Side-chain swaps in a nanobody directed at an archaeal DUF302 protein

The target is a DUF302 domain-containing protein from Archaea, and the sequence used may represent one domain of it. The site spans helices, strands and loops, and mixes basic side chains with aromatic and aliphatic ones. All structures here are computed, and every effect comes from comparing predicted interfaces rather than from measurement.

Target sequence: MVNVNSFLVDWTIRFLENKDAIRKEIVNIEKNVSGFDFAVHYMDKVKYFIIVSILVDRLFNEIKNEDYIGFITLNNLANIRFTVSNWKRLIGFKSLNIFFVNPFSSLNKVWTINPYTHDKICDKTSLELGLKSIAQMVESIGMEELNNKIKLLKEESVL

Starting nanobody (VHH) sequence: EVQLQASGGGLVQAGGSLRLSCAASGRTFSSNNMAWFRQAPGKEREFVTAIVPALGKTSYTDSVKGRFTISRDNAKNTVYLEMNSLKPEDTAVYYCATDDMFSIGNIFDEKEYDYWGQGTQVTVSS

Predicted starting complex, target first:
Amino acid sequence: MVNVNSFLVDWTIRFLENKDAIRKEIVNIEKNVSGFDFAVHYMDKVKYFIIVSILVDRLFNEIKNEDYIGFITLNNLANIRFTVSNWKRLIGFKSLNIFFVNPFSSLNKVWTINPYTHDKICDKTSLELGLKSIAQMVESIGMEELNNKIKLLKEESVL
Amino acid sequence: EVQLQASGGGLVQAGGSLRLSCAASGRTFSSNNMAWFRQAPGKEREFVTAIVPALGKTSYTDSVKGRFTISRDNAKNTVYLEMNSLKPEDTAVYYCATDDMFSIGNIFDEKEYDYWGQGTQVTVSS
């Protein structure tokens, strides 16, 4: 059985470190912190990340609106529709970012939204169409395809 | 090292105009959020405007909408704030700021911005 959660944790950490390669603002990264998959420590703040391949309602019970939170989810229609359907709750968490990822995309691999900011600066009447348009910058992926591609990747590295 | 240099402030009569500049050095910021904040004497620093490349949008605090315009010249690595119809309540030190491009967050929160200019004074007299 391939561990998708462990793969996405490691992949996301490498993604964040690569983006930080020039500025080097990350002080430390700590795994398995207080119910989060990892925490990224900066000089003046901590950002907490949770891998949530399929967005679910109970996530809101575990976060505080004053915290810097990142949800790492798969780039697919179901997760976009969850985001739209729960928009009113999401905008209450001012420092919540949702990262829609596909590690195997031949295009861009990540797009991110801060629902609070998006709600303040974009027209609500086109919310779903707007998110779907941005999401096309990253290839769509579901859990089954992700599992299969992780398995193939590990088989290739052994050979 | 990344540095931001804000300039273009001064004394102007109410109803007048000014153009502020924020020149960045050390690297290109074409993909980063860039914002102007201001701080009047005895008050907390407040959000004025931002340009958000990932969304293709700009945002303005209500008190400056229709009067202020943010723009960017990527070739010069510079952000501008055109300020028209200035009022005495616009008197403040104006600061420019930029974030890390993957620290996409609450653009209205000054803690989301990693680099800050020294500020430029704008004084609007009656």

Numbering is sequential along each chain and follows no antibody scheme. In the starting model, the binder's CDR2 rests on target H118, I121 and C122, while CDR3 reaches target Y116, T117, K120, Y68 and R23. Each design is made from, and compared with, the best so far, called the baseline. All swaps are in the binder.

1. The first design is I104N + D114N, both in CDR3. I104 only grazes target N97 and T112, while D114 forms a salt bridge with target R23 but lies near the like-charged E25. Predicted affinity increases greatly relative to the start, and the pair becomes the baseline. Binder N104 hydrogen-bonds to target T112, and binder N114 to target E25 and K45. Elsewhere, binder D100 gains a salt bridge with target K47. The amides probably supply polar partners and relieve repulsion from E25, although their contributions cannot be separated.

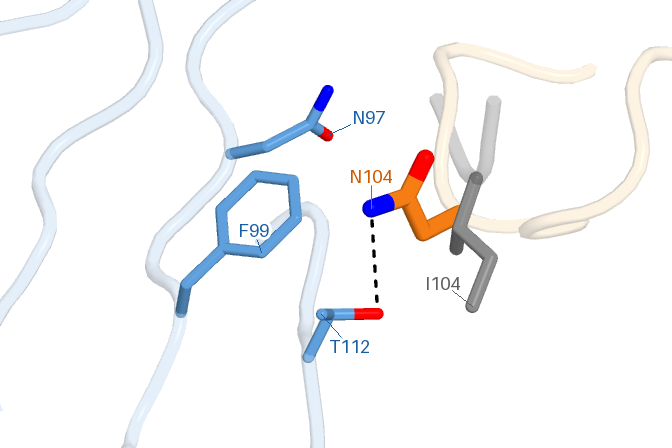
I104N beside target N97, F99 and T112, with the old side chain gray, the new one orange and target residues blue. Throughout, dashed lines are the polar contacts of just the one model drawn; the text follows the consensus of the predictions, so the two can differ.

2. In F102Y + N114L, the original phenylalanine lies against target F15, L16 and K19, and the asparagine bonds to target E25 and K45. In the model, the pair strongly disfavors binding and is not kept. The binder shifts, with Y102 contacting target F15, K19 and V110 and hydrogen-bonding to N108, while L114 scarcely reaches target R23. Leucine cannot reproduce the amide's hydrogen bonds, and the added hydroxyl may draw the loop toward a different partner.

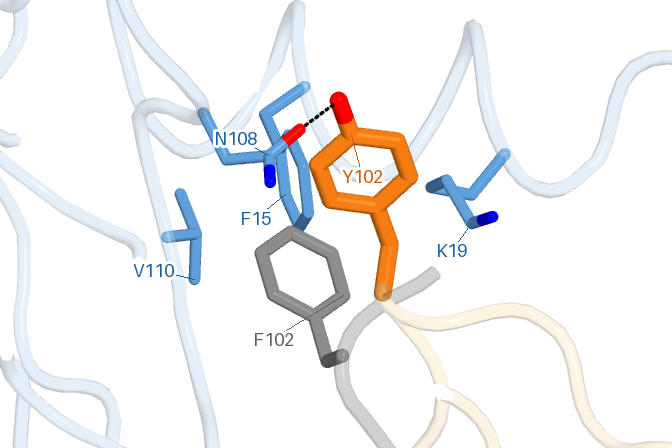
F102Y near target F15, K19, N108 and V110, with the old binder overlaid on the new pose.

3. Y115L replaces a CDR3 tyrosine that rests on target R23 and E25 and hydrogen-bonds to the R23 backbone. The swap is predicted to strengthen binding and is carried forward. L115 makes only marginal contact with those residues, but binder N104 gains hydrogen bonds to the target backbone at T112 and N114. The benefit therefore seems indirect, perhaps because a smaller side chain lets the loop settle differently.

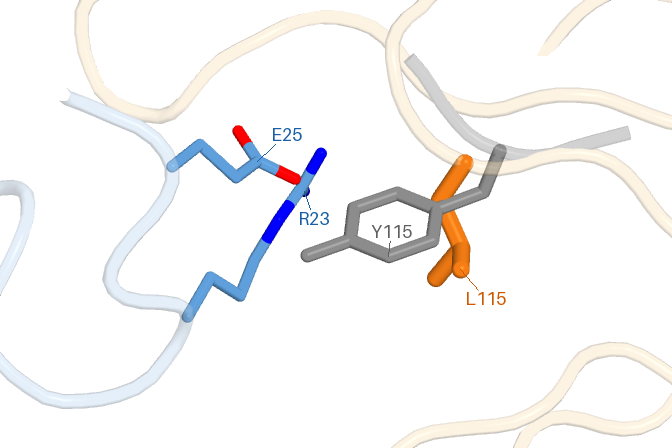
Y115L beside target R23 and E25.

4. F102V + S103D alters adjacent CDR3 positions. In this baseline F102 sits against target L16 and F99, and S103 lightly brushes target N97 and T112. Computed affinity decreases, so the baseline stands. V102 now meets target K19 and D103 meets T112, while binder N104 trades its packing on T112 for a backbone hydrogen bond. Either the lost hydrophobic contact or the added charge could be responsible.

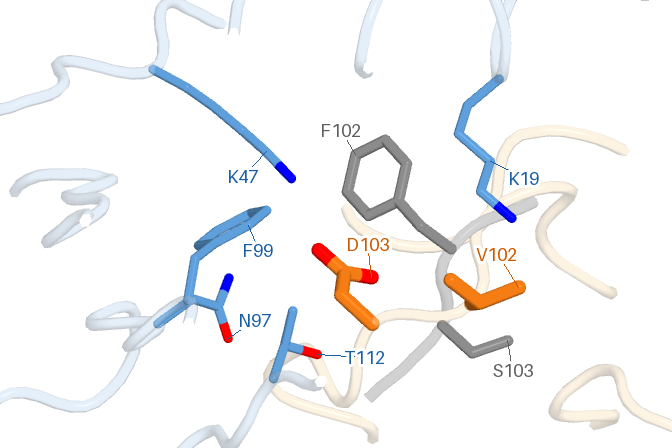
F102V + S103D near target K19, K47, N97, F99 and T112, with the old binder overlaid on the new pose.

5. S103D alone replaces the serine at the edge of target N97 and T112. The swap disfavors binding in the model and is dropped. D103 forms a salt bridge with target K47 and a hydrogen bond to N97, but binder D100 loses its own bridge to K47 and lies near target E25. Binder N104 and N106 also lose contacts. The two aspartates appear to compete for one lysine, so an attractive new pairing comes at the expense of an existing one.

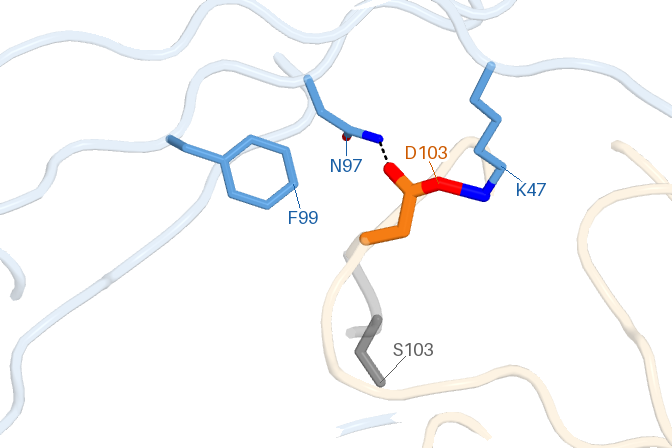
S103D beside target K47, N97 and F99.

6. M101D + F102V changes a methionine lying on target K19 and the phenylalanine contacting target L16 and F99. The pair is predicted to strengthen binding and enters the baseline. D101 stays against K19, adds a backbone hydrogen bond to it and forms a salt bridge with target R23. V102 fits against target L16, Y42 and F49, and binder D100 gains packing on Y42 and a bridge to target K45. This new aspartate has a basic partner of its own, and the compact valine may help seat the loop, but neither swap is tested alone.

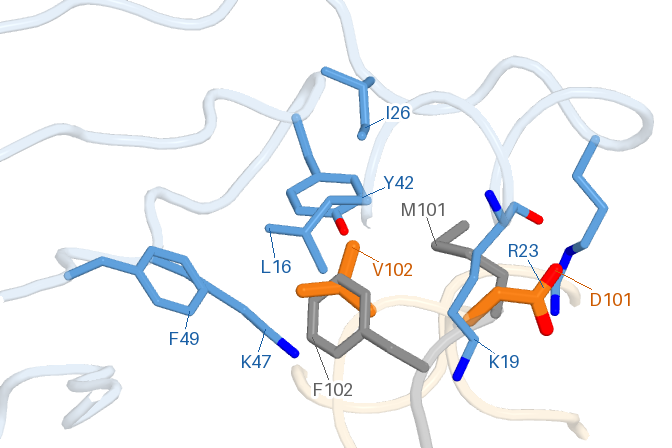
M101D + F102V among target L16, K19, R23, Y42 and F49.

7. D101Q + V102L exchanges the aspartate engaging target K19 and R23 and the valine against target L16, Y42 and F49. Modelled affinity falls far below that of the baseline, which is retained. Neither new residue holds a consistent contact, and binder R27 leaves target R23. Glutamine lacks the charge for a salt bridge, and leucine may be too long for the space valine occupies.

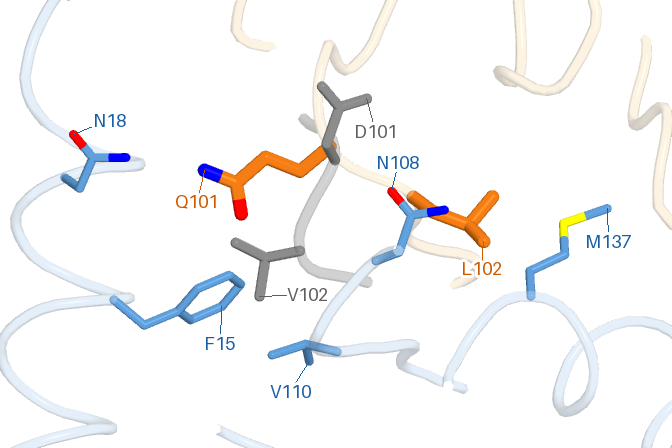
D101Q + V102L near target F15, N18, N108, V110 and M137, with the old binder overlaid on the new pose.

8. D101S + N104L replaces the same aspartate, together with the asparagine that hydrogen-bonds to target T112. The combination is expected to disfavor binding strongly and is set aside. S101 hardly reaches target K19, and binder D100 loses target Y42 and K45. L104 does make backbone hydrogen bonds with target T112 and N114 and contacts I113 and I134, but these apparently cannot compensate for the disrupted charge pairs.

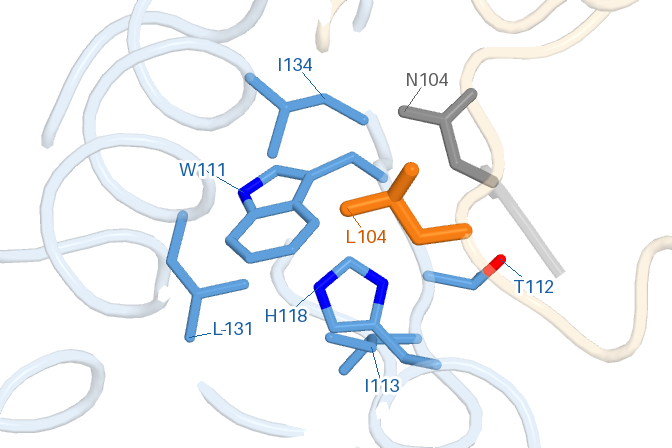
N104L near target T112, I113 and I134, with the old binder overlaid on the new pose.

9. Further along CDR3 comes F108W + K111R. F108 lies against target Y116 and K120, and K111 makes a backbone hydrogen bond to target K45. The pair is predicted to weaken binding greatly and is not adopted. The binder cannot be placed reliably, so no new contacts can be assigned. The larger indole might crowd the target helix, but this is conjecture.

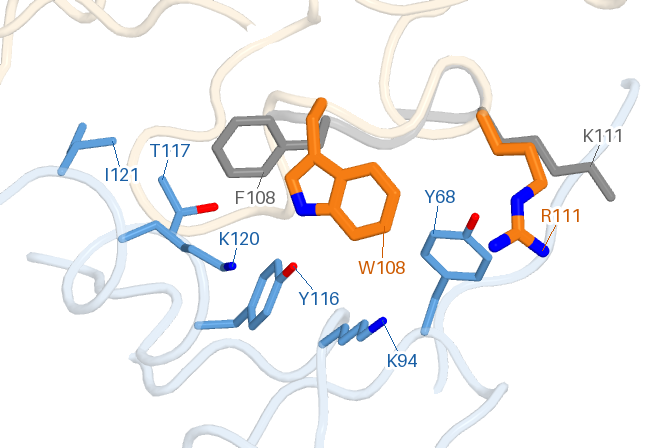
F108W + K111R overlaid on the earlier pose, near target Y68, Y116 and K120.

10. In R27M + D100Y, the CDR1 arginine touches target I22 and the like-charged R23, while the CDR3 aspartate rests on target Y42 and bridges K45 and K47. Predicted affinity decreases, leaving the baseline unchanged. M27 keeps contact with R23, and Y100 lies on Y42 and K45 and hydrogen-bonds to target D44. Binder E112 picks up a bridge to K45, while binder N114 loses its bond there and gains one to R23. These rearrangements probably fail to replace an aspartate paired with both lysines.

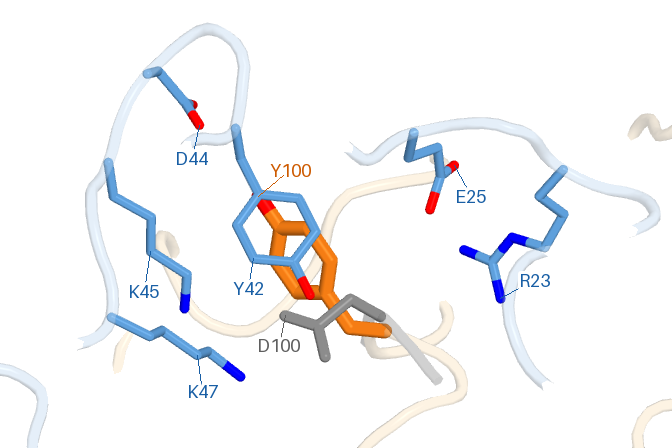
D100Y beside target Y42, D44, K45 and K47.

11. F29D + D100L changes a CDR1 phenylalanine resting on target R23 and the aspartate bridging target K45 and K47. By computation, the pair heavily disfavors binding and is discarded. No dependable binding arrangement emerges to explain the result. Leucine cannot pair with the lysines, though removing the aromatic ring could matter as well.

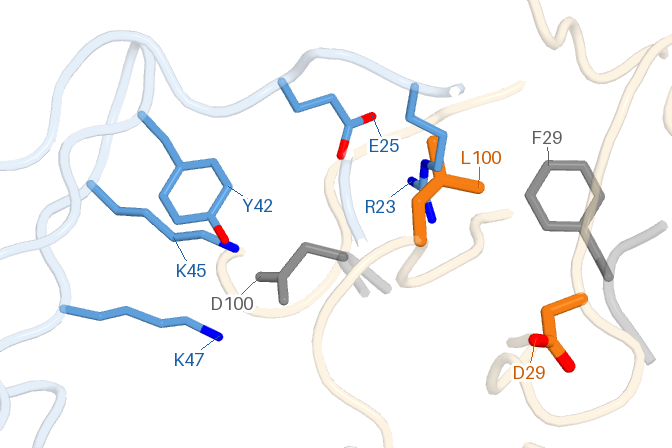
F29D + D100L overlaid on the earlier pose, near target R23, Y42, K45 and K47.

12. N32W + N106A replaces a CDR1 asparagine that just reaches target R23 and a CDR3 asparagine lying against target K94 and Y116. Binding is predicted to weaken sharply, and the baseline holds. The binder's placement becomes uncertain, leaving open whether added bulk at position 32 or lost contact at position 106 is the cause.

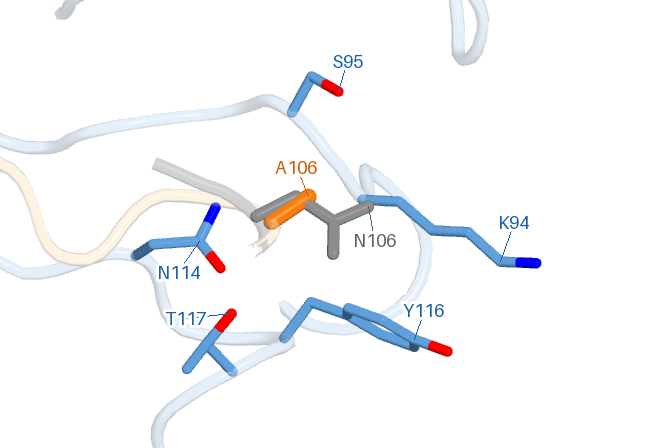
N106A overlaid on the earlier pose, near target K94, S95 and Y116.

13. N106Y changes only the asparagine against target K94 and Y116. Computed affinity drops far below the baseline, and the swap is rejected. Again there is no trustworthy pose, but here the loss belongs to a single position. Together with the alanine design, this suggests that the site suits a modest polar side chain.

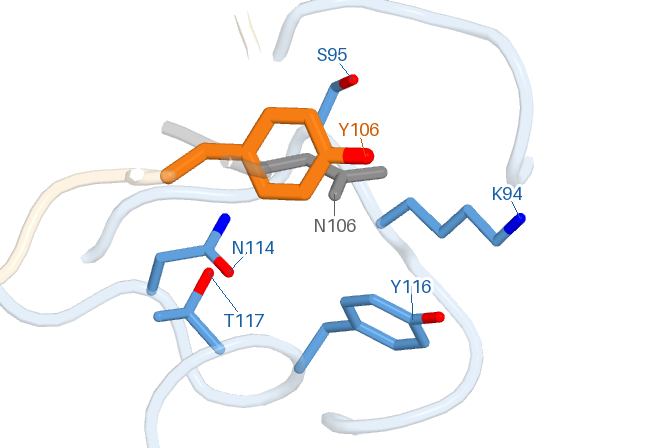
N106Y beside target K94, S95, N114, Y116 and T117.

14. D100L + V102F alters the aspartate at target Y42, K45 and K47 and the valine at target L16, Y42 and F49. The pair strongly disfavors binding in the model and is not retained. The binder moves, leaving L100 without a stable partner and F102 against target N108, while binder R27 and D99 lose target R23. Since earlier baselines accommodate phenylalanine at 102, the missing charge is the likelier cause, although the ring may fit less well beside binder D101.

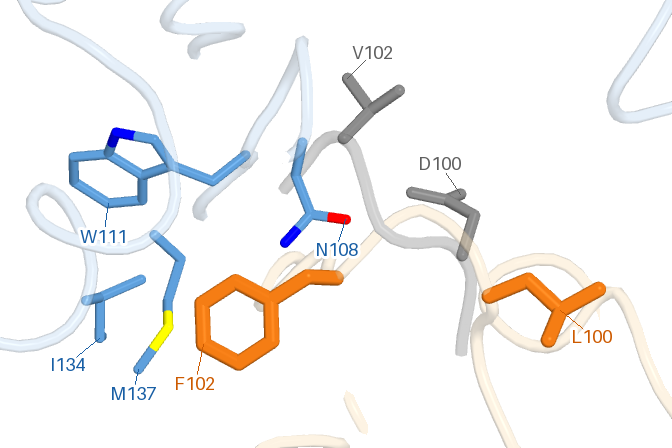
D100L + V102F near target N108, W111, I134 and M137, with the old binder overlaid on the new pose.

15. F29Y adds a hydroxyl to the CDR1 ring that rests on target R23. The swap is predicted to weaken binding greatly, so phenylalanine stays. Y29 has no persistent contact, binder R27 loses its packing on R23, and binder D100 no longer lies against target Y42. The hydroxyl may be hard to accommodate, with a disturbance that spreads from CDR1 to CDR3.

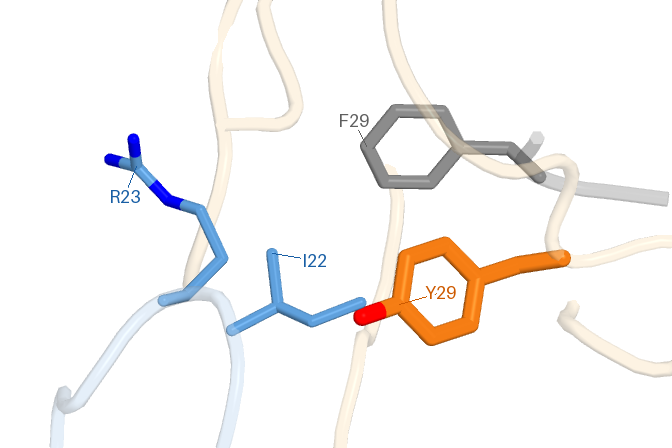
F29Y beside target I22 and R23.

16. In K111Q + E112Y, the lysine makes a backbone hydrogen bond to target K45, and the glutamate bridges target K47 and rests on Y68. Expected affinity is much lower than for the baseline, which remains. The complex is too uncertain for contacts to be read. A backbone bond can in principle survive a side-chain change, so loss of the glutamate's charge is the more plausible explanation.

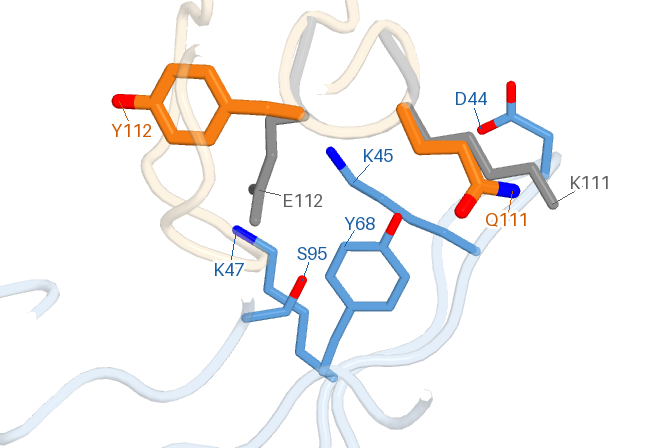
K111Q + E112Y overlaid on the earlier pose, near target K45, K47 and Y68.

17. R27L + F108R replaces the arginine on target I22 and R23 and the phenylalanine on target Y116 and K120. The pair is modelled as strongly disfavoring binding and is not carried forward. No reliable pose is found. An arginine at 108 might be repelled by K120, but its effect cannot be distinguished from that of R27L.

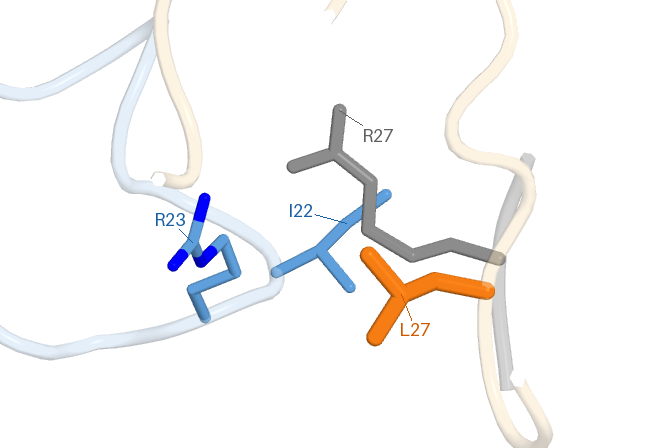
R27L overlaid on the earlier pose, near target I22 and R23.

The best design overall is the sixth, which carries M101D + F102V + I104N + D114N + Y115L, all in CDR3. It is predicted to bind far better than the starting nanobody, and its interface is modelled with confidence.

Final sequence: EVQLQASGGGLVQAGGSLRLSCAASGRTFSSNNMAWFRQAPGKEREFVTAIVPALGKTSYTDSVKGRFTISRDNAKNTVYLEMNSLKPEDTAVYYCATDDDVSNGNIFDEKEYNLWGQGTQVTVSS

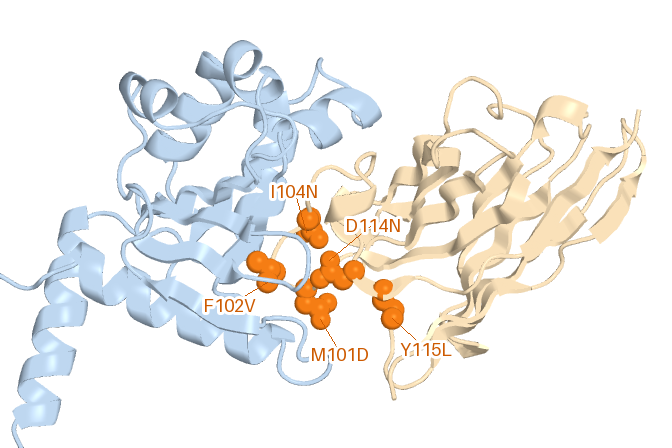
The whole final complex, with the target pale blue, the binder pale orange and side chains that differ from the start as orange spheres.

The predictions favor a binder that meets the target's basic residues with well-placed acids: D100 for target K45 and K47, D101 for target R23, and E112 for target K47. They also favor a compact hydrophobic residue at 102, against target L16, Y42 and F49, and neutral polar side chains at 103, 104, 106 and 114, the last facing target E25. Leucine is preferred to tyrosine at 115. Phenylalanines at 29 and 108 cover target R23 and Y116 respectively, while the untested CDR2 contacts persist around target I121.

The models argue against an extra acid at 103, tyrosine at 29 or 106, and, less directly, removing the acids at 100, 101 or 112, enlarging 102 or replacing F108. These latter cautions rest on paired swaps and are correspondingly less certain for any one position.